# Fitting a minibinder to an AraC/XylS-type protein

Oily side chains gain from being buried, while polar ones give up water when buried and need new partners in return. A binder must satisfy both on a surface that mixes aromatic, aliphatic and charged groups. Here that surface belongs to an HTH araC/xylS-type domain-containing protein from Prevotellaceae, and the binder has 77 residues. All structures and binding effects are computed, and none is measured.

Target: MDTVNKDKKERKVDFNLIADSGVADYSDGDIIVIDKLGVKPINENIKLDMILMVFCTKGRMQCDINEKTYMANAGDVIICLPNSYLSNYLISPDFESHIIGLSYSASQRKISLTSDALDIFSYVAQNPIVHLDAERQVLMSKYYSMISHKINNPHGLFHKEIMHGIFECAFYELCALISPHIQYEFGGGNIKQANLIFKKFIDELSKNEGRMRSVKFYAERLCITPKYLSFISKSVSQKTALYWVHDYTMKAIVRYLKYSNMSIKEISEKLEFPNLSFFGKFTKGHLGVSPTEFRKRQSIKKEGQ

Starting binder and initial lead: MSNLMILKMNLTKEEFKEVMEKYKKLKGKGVGKEFKFNKDGTVDFKLWFDKDDVEYMTQEEQQALLFIVFQYLAKLQ

Backbone model:
């Protein structure tokens, strides 16, 4: 099993290896900057231990990320996430780029993990080529020129902190550019799946009219665990699965009390309660009054109109 | 509306060990998990959480969660 990750010759390109190779124009243990790629392509399968961003400023580049082929043109950014594999890159003769890497450890310290950040990472995982319009290209080029200036003028207090400040601004600007695309591509598969499961749960409650009052029963019908169903219900609806079970049972009870001639005993039997005492306690617990008193109050209200 | 994230991934045994080490730091923080060992030695792993809860986690918890998230996202990318 351990050999699955070694089926192809791979070279782990970690942050320190790049920093020590002389390829980077800047490295400080947290970020690296490479102003120009070498002209010789790397044919090895390289596993990244960093977030790598390739800003294509001229020409074009083709590469494989996890054996899928992508092409970037001038104005595009290629964003590779940690643990991704890069291979087979090809560049045009006029290719120019700026490459910025954020080490894995730095990403864990520096990125404020929010719901928005998770959505952006999820989008980028499936859409590693991000197009920058002309305005954003100018903005990102301004950030890069500030970084380049600090690389060429490394003197003074707070040099590293200033470099990181400029990088963080550029990083969040790029994230802000990506965020509108997330809204158009509604939900990763997880959110869509969760909404579908919840809809099926509500459909089962409607069909059953709450006669089955076990979360386990509904979870089994949906081919999921009760723990997972409860999580989905609370996440999608802000109510527990048990809340919805009881809500649908009470809807049925109230409907029969208001709009049928069924006796209290008949209602209890129709809804498959174990006995009349349990039905009475259940109904009173939810309505605040007994089933008989609730029905009586409904008759008085109609006459008083 | 729900703001949940659900990660489903197939892990090698070594990846599973790493993920479970990070999950220990998330236990009791509203992050749920399930897993199933397969005959081929791999593990089908599921993790779920409310994305709105993440910003209230400690830095150590966020780092542990991000480790697991990057494992998932790399398999997606």
């Amino acid at each position: 099993m351990d050999t699955v990750n070694k089926d192809k010759k791979e070279r782990k390109v970690d942050f320190n290896l790049i920093a020590d190779s002389g390829v980077a124009d800047y490295s400080d243990g947290d970020i690296i900057v490479i102003d120009k790629l070498g002209v010789k392509p790397i044919n090895e399968n390289i596993k990244l231990d960093m977030i790598l961003m390739v800003f294509c400023t001229k020409g074009r580049m083709q590469c494989d990320i996890n054996e899928k082929t992508y092409m970037a043109n001038a104005g595009d950014v290629i964003i590779c996430l940690p643990n991704s594999y890069l291979s087979n890159y090809l560049i045009s003769p006029d290719f120019e780029s700026h490459i910025i890497g954020l080490s894995y450890s730095a990403s864990q310290r520096k990125i404020s993990l929010t719901s928005d950040a998770l959505d952006i990472f999820s989008y980028v995982a499936q859409n590693p080529i991000v197009h920058l319009d002309a305005e954003r290209q100018v903005l990102m080029s301004k950030y890069y020129s500030m970084i380049s200036h600090k690389i060429n003028n490394p003197h003074g207090l707070f040099h590293k902190e200033i470099m990181h400040g400029i990088f963080e601004c550029a990083f969040y600007e790029l994230c802000a550019l990506i965020s509108p695309h997330i809204q158009y591509e509604f939900g990763g598969g997880n959110i869509k799946q969760a909404n579908l499961i919840f809809k099926k749960f509500i459909d089962e409650l409607s069909k059953n009219e709450g006669r089955m009052r076990s979360v386990k029963f509904y979870a089994e019908r949906l081919c999921i665990t009760p723990k997972y169903l409860s999580f989905i219900s609370k996440s999608v609806s802000q109510k527990t699965a048990l809340y919805w079970v009881h809500d649908y049972t009470m809807k049925a009870i109230v409907r029969y009390l208001k709009y049928s001639n069924m006796s209290i005993k008949e209602i209890s039997e129709k809804l498959e309660f174990p006995n009349l005492s349990f039905f009475g306690k259940f109904t009173k617990g939810h309505l605040g009054v007994s089933p008989t008193e609730f029905r009586k109050r409904q008759s008085i209200k109609k006459e008083g109109q | 509306m729900s703001n949940l994230m659900i990660l489903k991934m197939n892990l090698t045994k070594e990846e599973f060990k790493e993920v479970m080490e990070k999950y220990k730091k998330l236990k009791g923080k509203g992050v749920g998990k399930e897993f199933k060992f397969n005959k081929d030695g791999t593990v089908d792993f599921k993790l779920w959480f409310d994305k709105d809860d993440v910003e209230y986690m400690t830095q150590e918890e966020q780092q542990a969660l991000l480790f697991i998230v990057f494992q998932y996202l790399a398999k997606l990318q």

## Candidate 1

The mutation is phenylalanine 67 to tyrosine, in the binder's third helix, where the ring rests against target Tyr104. The prediction is essentially unchanged, so the current lead stays. Tyrosine keeps the same contact, and its hydroxyl finds no steady partner.

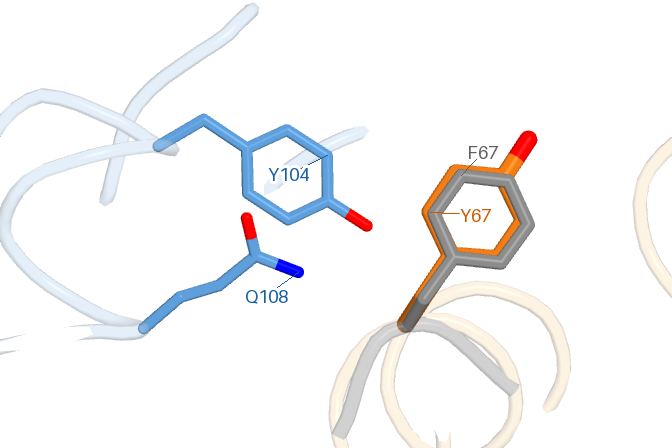
Phenylalanine 67 to tyrosine near target Tyr104 and Gln108, with the old side chain gray, the new one orange and target residues blue. Dashes in these pictures mark polar contacts in a single prediction; the text goes by what most predictions agree on, which may be fewer bonds.

## Candidate 2

Lysine 22 to glutamate reverses a charge in the first helix, at a position with no lasting target contact. The candidate scores level with the lead and is set aside. Glutamate also makes no contact, which probably explains the indifference.

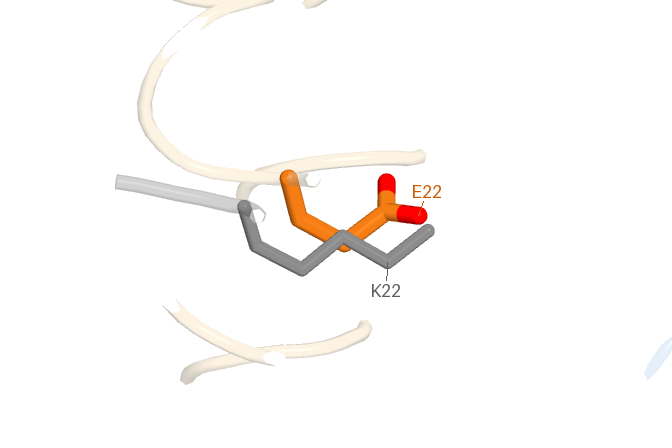
Lysine 22 to glutamate, with no target residue near enough to draw.

## Candidate 3

Aspartate 40, lysine 46 and glutamine 62 each change to methionine. Asp40 is a loop residue clear of the target, Lys46 on the third strand touches target Tyr228, and Gln62 in the third helix hydrogen-bonds to the backbone of target Leu113.

This is a far poorer predicted binder, and it is dropped. Met40 and Met46 make no steady contact, while Met62 touches Leu113 but cannot supply the hydrogen bond. Binder Gln77 also loses its bond to the target Ile79 backbone. Lost polar anchors may matter, though no mutation can be blamed individually.

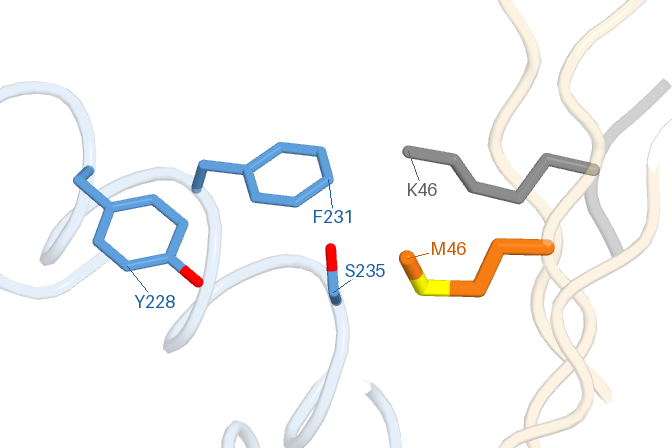
Lysine 46 to methionine, with target Tyr228, Phe231 and Ser235.

## Candidate 4

Tryptophan 48 and leucine 73 both become phenylalanine. On the third strand, Trp48 lies against target Lys227, Tyr228 and Phe231. In the third helix, Leu73 nestles among target Leu81, Phe121, Ser122 and Ala125.

The pair comes out behind in the prediction and is not kept. Phe73 retains leucine's neighbours, but Phe48 loses hold of the target. The smaller ring at 48 is a plausible cause, although crowding at 73 cannot be excluded.

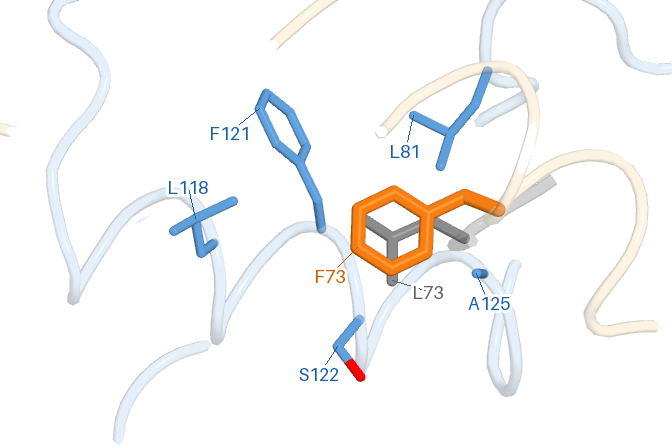
Leucine 73 to phenylalanine among target Leu81, Leu118, Phe121, Ser122 and Ala125.

## Candidate 5

Lysine 25 to tyrosine, at a first-helix position off the interface, accompanies glutamine 77 to asparagine. The terminal Gln77 hydrogen-bonds to target Ser84 and the backbones of Ile79, Leu81 and Val124.

The prediction barely moves, and the lead stands. Tyr25 stays unengaged, while the shorter Asn77 touches target Asn66 and bonds to the Ala125 backbone. The new partners may make up for the old.

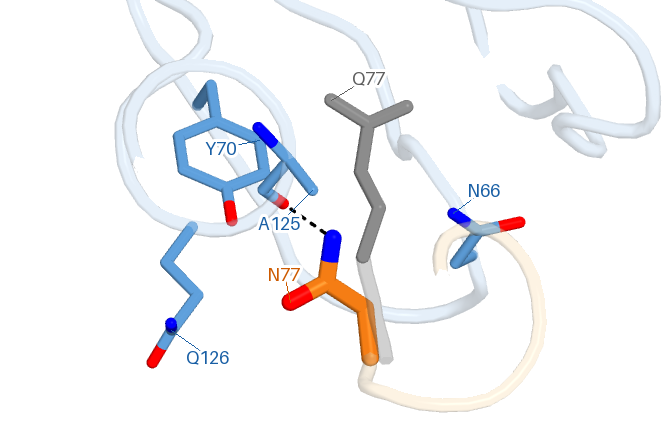
Glutamine 77 to asparagine near target Asn66, Tyr70, Ala125 and Gln126, with the old binder laid onto the new pose.

## Candidate 6

This candidate combines methionine 5 to arginine, leucine 7 to asparagine and valine 54 to glutamate. On the first strand, Met5 touches target Leu118 and Leu7 has no steady partner. Val54, in the second helix, meets target Leu113.

It scores far below the lead and is discarded. The complex cannot be modelled reliably, so new contacts are unknown. Placing charges against leucines is a likely cost, and losing Leu7 might disturb the binder's fold.

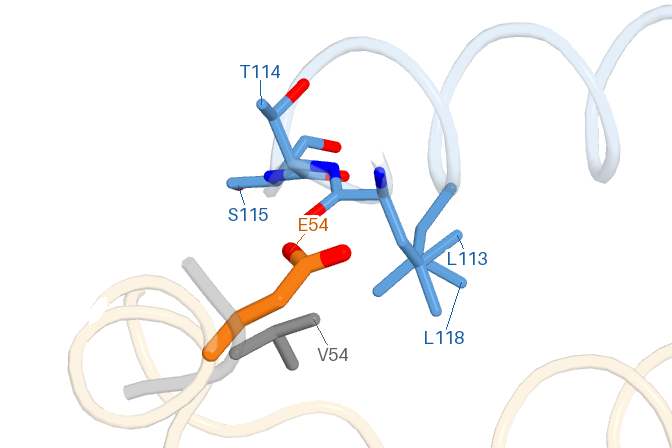
Valine 54 to glutamate near target Leu113, Thr114, Ser115 and Leu118, with the variant laid onto the earlier design's pose.

## Candidate 7

Phenylalanine 70 to tryptophan enlarges a third-helix ring that sits against target Pro82, Tyr104 and Phe121. The result is a better predicted binder and becomes the current lead.

Trp70 keeps those neighbours, reaches target Ile51 and Leu81, and hydrogen-bonds to target Ser107. The indole probably fills this hydrophobic pocket more completely, outweighing the loss of binder Gln63's hydrogen bond with target Gln108.

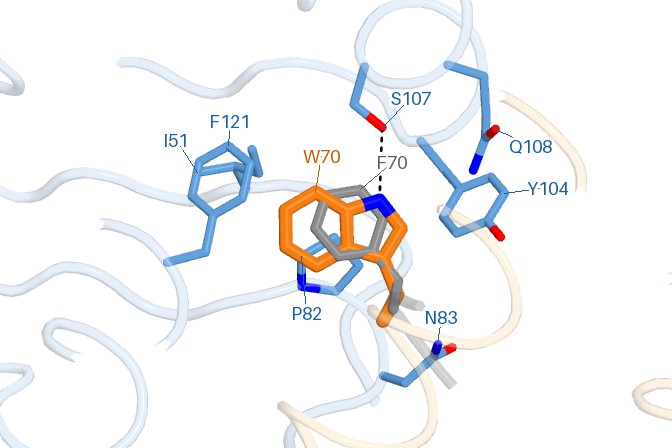
Phenylalanine 70 to tryptophan among target Ile51, Pro82, Asn83, Tyr104, Ser107, Gln108 and Phe121.

## Candidate 8

The mutations are lysine 27 to glutamate in a loop, lysine 46 to leucine on the third strand, and tyrosine 56 to aspartate in the second helix. None of these residues steadily touches the target in the current lead.

The candidate comes out ahead in the prediction, and all three mutations carry forward. Only Leu46 gains a partner, target Tyr228, while binder Gln62 regains its bond to the target Leu113 backbone. Leucine suits an aromatic neighbour, but the added negative charge could also contribute.

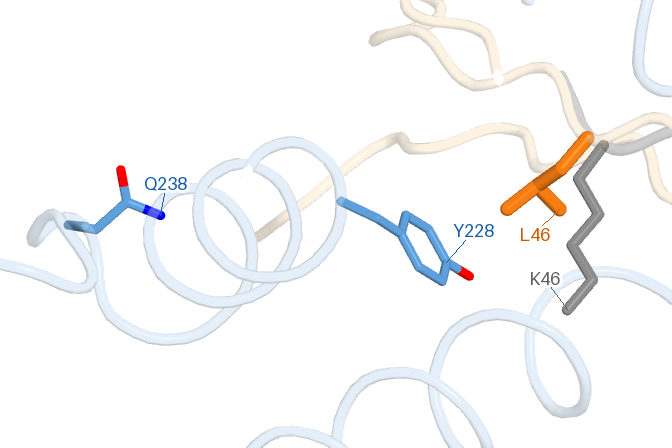
Lysine 46 to leucine, with target Tyr228 and Gln238.

## Candidate 9

Lysine 8 changes to proline on the first strand, and lysine 36 to threonine on the second. Neither lysine has a persistent target contact. Together the mutations score above the lead, and this candidate replaces it.

The binder shifts on the target. Pro8 settles against target Ser237 and Gln238, and Thr36 hydrogen-bonds to target Asp247 and Lys251. Binder Leu4 leaves target Phe231 for Asn195 and Lys199. Shorter side chains may let the strands sit more snugly, though their separate effects are unknown.

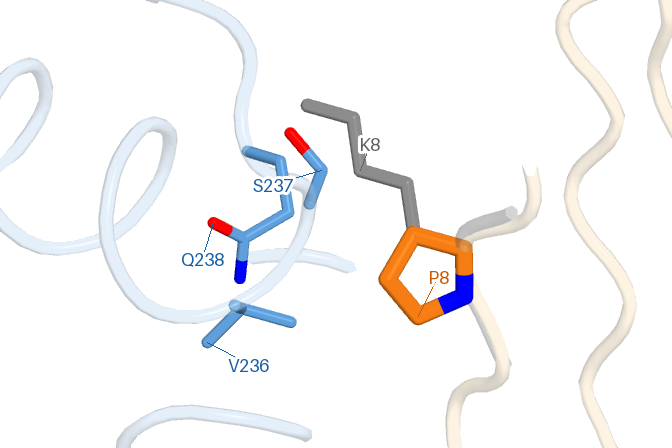
Lysine 8 to proline near target Val236, Ser237 and Gln238, with the old binder laid onto the new pose.

## Candidate 10

Phenylalanine 67 to serine removes a third-helix ring that now only grazes target Tyr104 and Gln108. The prediction is about even, so the lead is retained. Ser67 hydrogen-bonds to Tyr104. With tyrosine also neutral here earlier, the position appears tolerant.

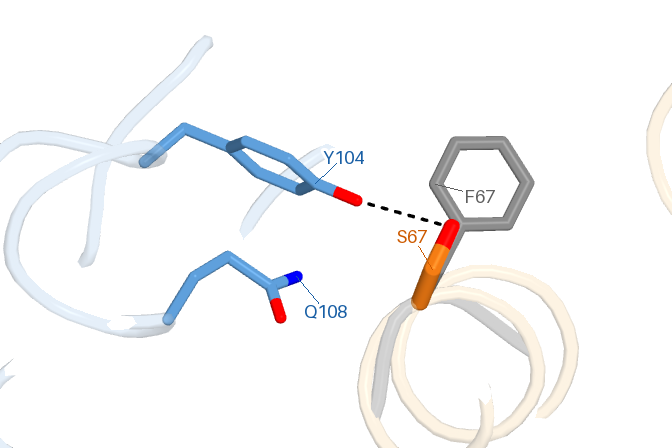
Phenylalanine 67 to serine beside target Tyr104 and Gln108.

## Candidate 11

Threonine 12 to serine trims a loop residue that stays clear of the target. It scores alongside the lead and is not adopted. Serine makes no contact either, so the missing methyl group likely matters little.

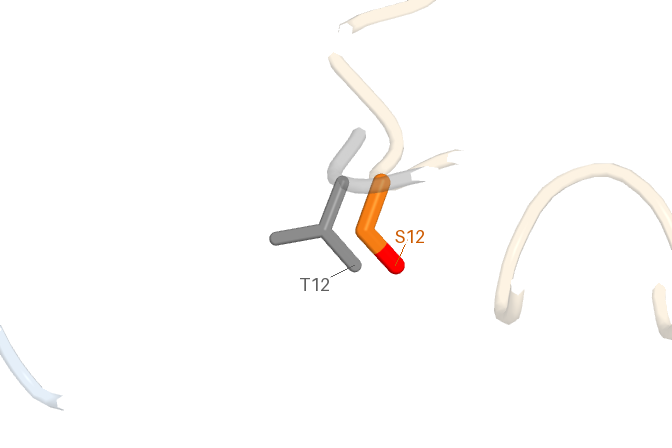
Threonine 12 to serine, with no target residue close enough to show.

## Candidate 12

Glutamate 34 to isoleucine alters the second strand. Glu34 touches target Tyr248 and forms a salt bridge with Lys251, but also lies near the like-charged Asp247.

The two designs are roughly tied in the prediction, and Glu34 stays. Ile34 contacts target Ile202, Trp244 and Tyr248. Hydrophobic contact and relief from repulsion may offset the lost salt bridge.

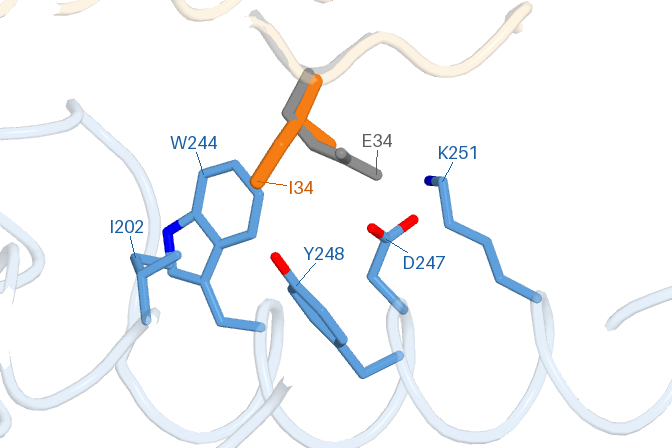
Glutamate 34 to isoleucine among target Ile202, Trp244, Asp247, Tyr248 and Lys251.

## Candidate 13

Isoleucine 6 becomes valine, phenylalanine 49 methionine, and leucine 66 phenylalanine. Ile6 on the first strand meets target Asn195, Phe198 and Val236. Phe49 on the third strand touches target Leu118, and Leu66 in the third helix touches target Gln108 and Leu113.

The candidate comes out far behind in the prediction and is left aside. Val6 loses Phe198, Met49 keeps Leu118, and Phe66 adds target Ser107 and Ile111. Nearby, binder Gln62 slips off Leu113 and Leu73 off target Ala125. A disturbed fit is possible, but these modest changes do not clearly explain so large a drop.

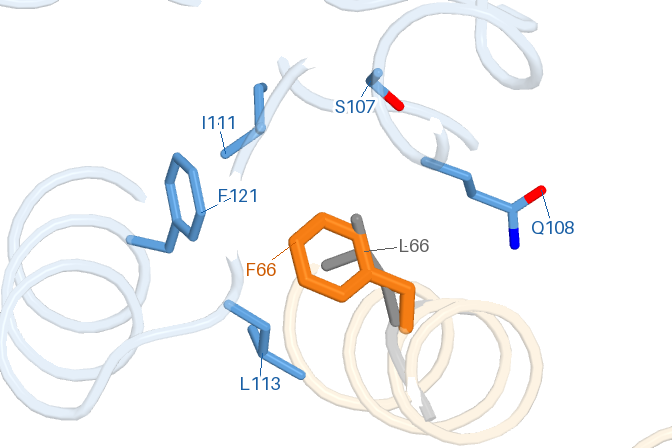
Leucine 66 to phenylalanine among target Ser107, Gln108, Ile111, Leu113 and Phe121.

## Candidate 14

Proline 8 to tyrosine joins lysine 51 to glutamate and leucine 65 to valine. Pro8 rests against target Ser237 and Gln238. Lys51, in the second helix, touches target Ser115 and Leu118 and forms a salt bridge with Asp119. Leu65, in the third, just brushes target Leu113.

This is a much poorer predicted binder, so the lead holds. Tyr8 keeps proline's partners and Val65 meets Leu113. Glu51 touches target Thr114 and bonds to the Ser115 backbone, but the salt bridge is gone, as is binder Phe49's contact with Leu118. Reversing the charge near Asp119 is a likely, though unisolated, cause.

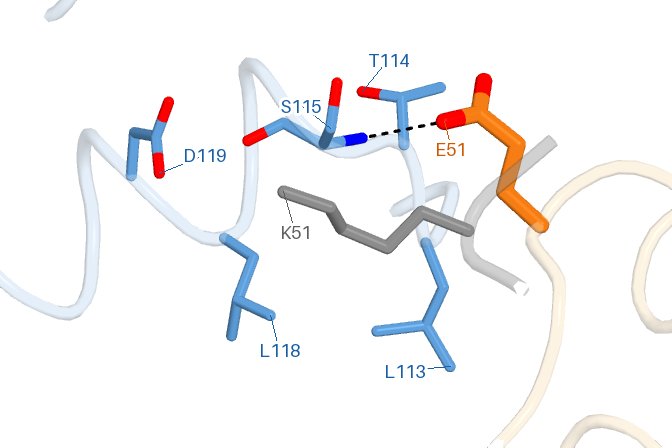
Lysine 51 to glutamate near target Leu113, Thr114, Ser115, Leu118 and Asp119.

## What this target wants

Candidate 9 is the best overall, a far better predicted binder than the start, with a confidently modelled interface. It carries Pro8, Glu27, Thr36, Leu46, Asp56 and Trp70.

Final binder: MSNLMILPMNLTKEEFKEVMEKYKKLEGKGVGKEFTFNKDGTVDFLLWFDKDDVEDMTQEEQQALLFIVWQYLAKLQ

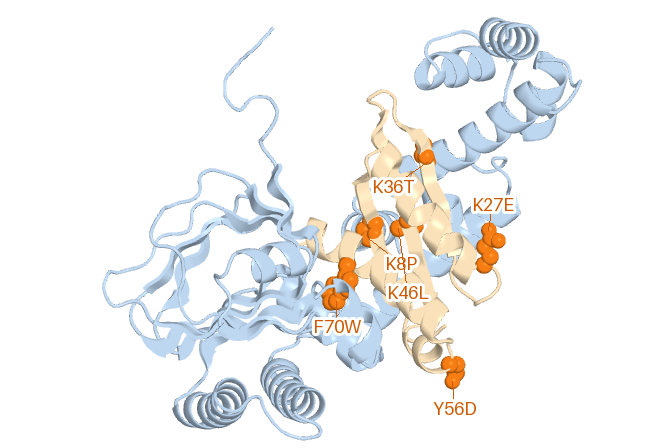
The final complex, with the target pale blue, the binder pale orange and side chains that differ from the start as orange spheres.

The predictions most clearly favor a large aromatic at binder position 70, where tryptophan alone brings a gain. Around it, they keep aliphatic residues at 66 and 73, and hydrophobic ones at 5, 49 and 54 facing target Leu113 and Leu118. Positive charge at 51 complements target Asp119, and glutamine at 62 suits the edge of this patch.

On the binder's strands, the favored combination has proline at 8, a small hydrogen-bonding residue at 36, and hydrophobic side chains at 4, 6, 46 and 48. In the final pose, Leu46 rests against target Phe198 and Trp244. Binder positions 12, 22, 25, 34, 67 and 77 tolerate the replacements tried.

The predictions disfavor combinations that put charge against the target's leucines, place an acid near its Asp119, strip polar groups from binder position 62, or resize well-seated hydrophobic residues at 6, 48, 66 and 73. Each of these warnings rests on mutations made together.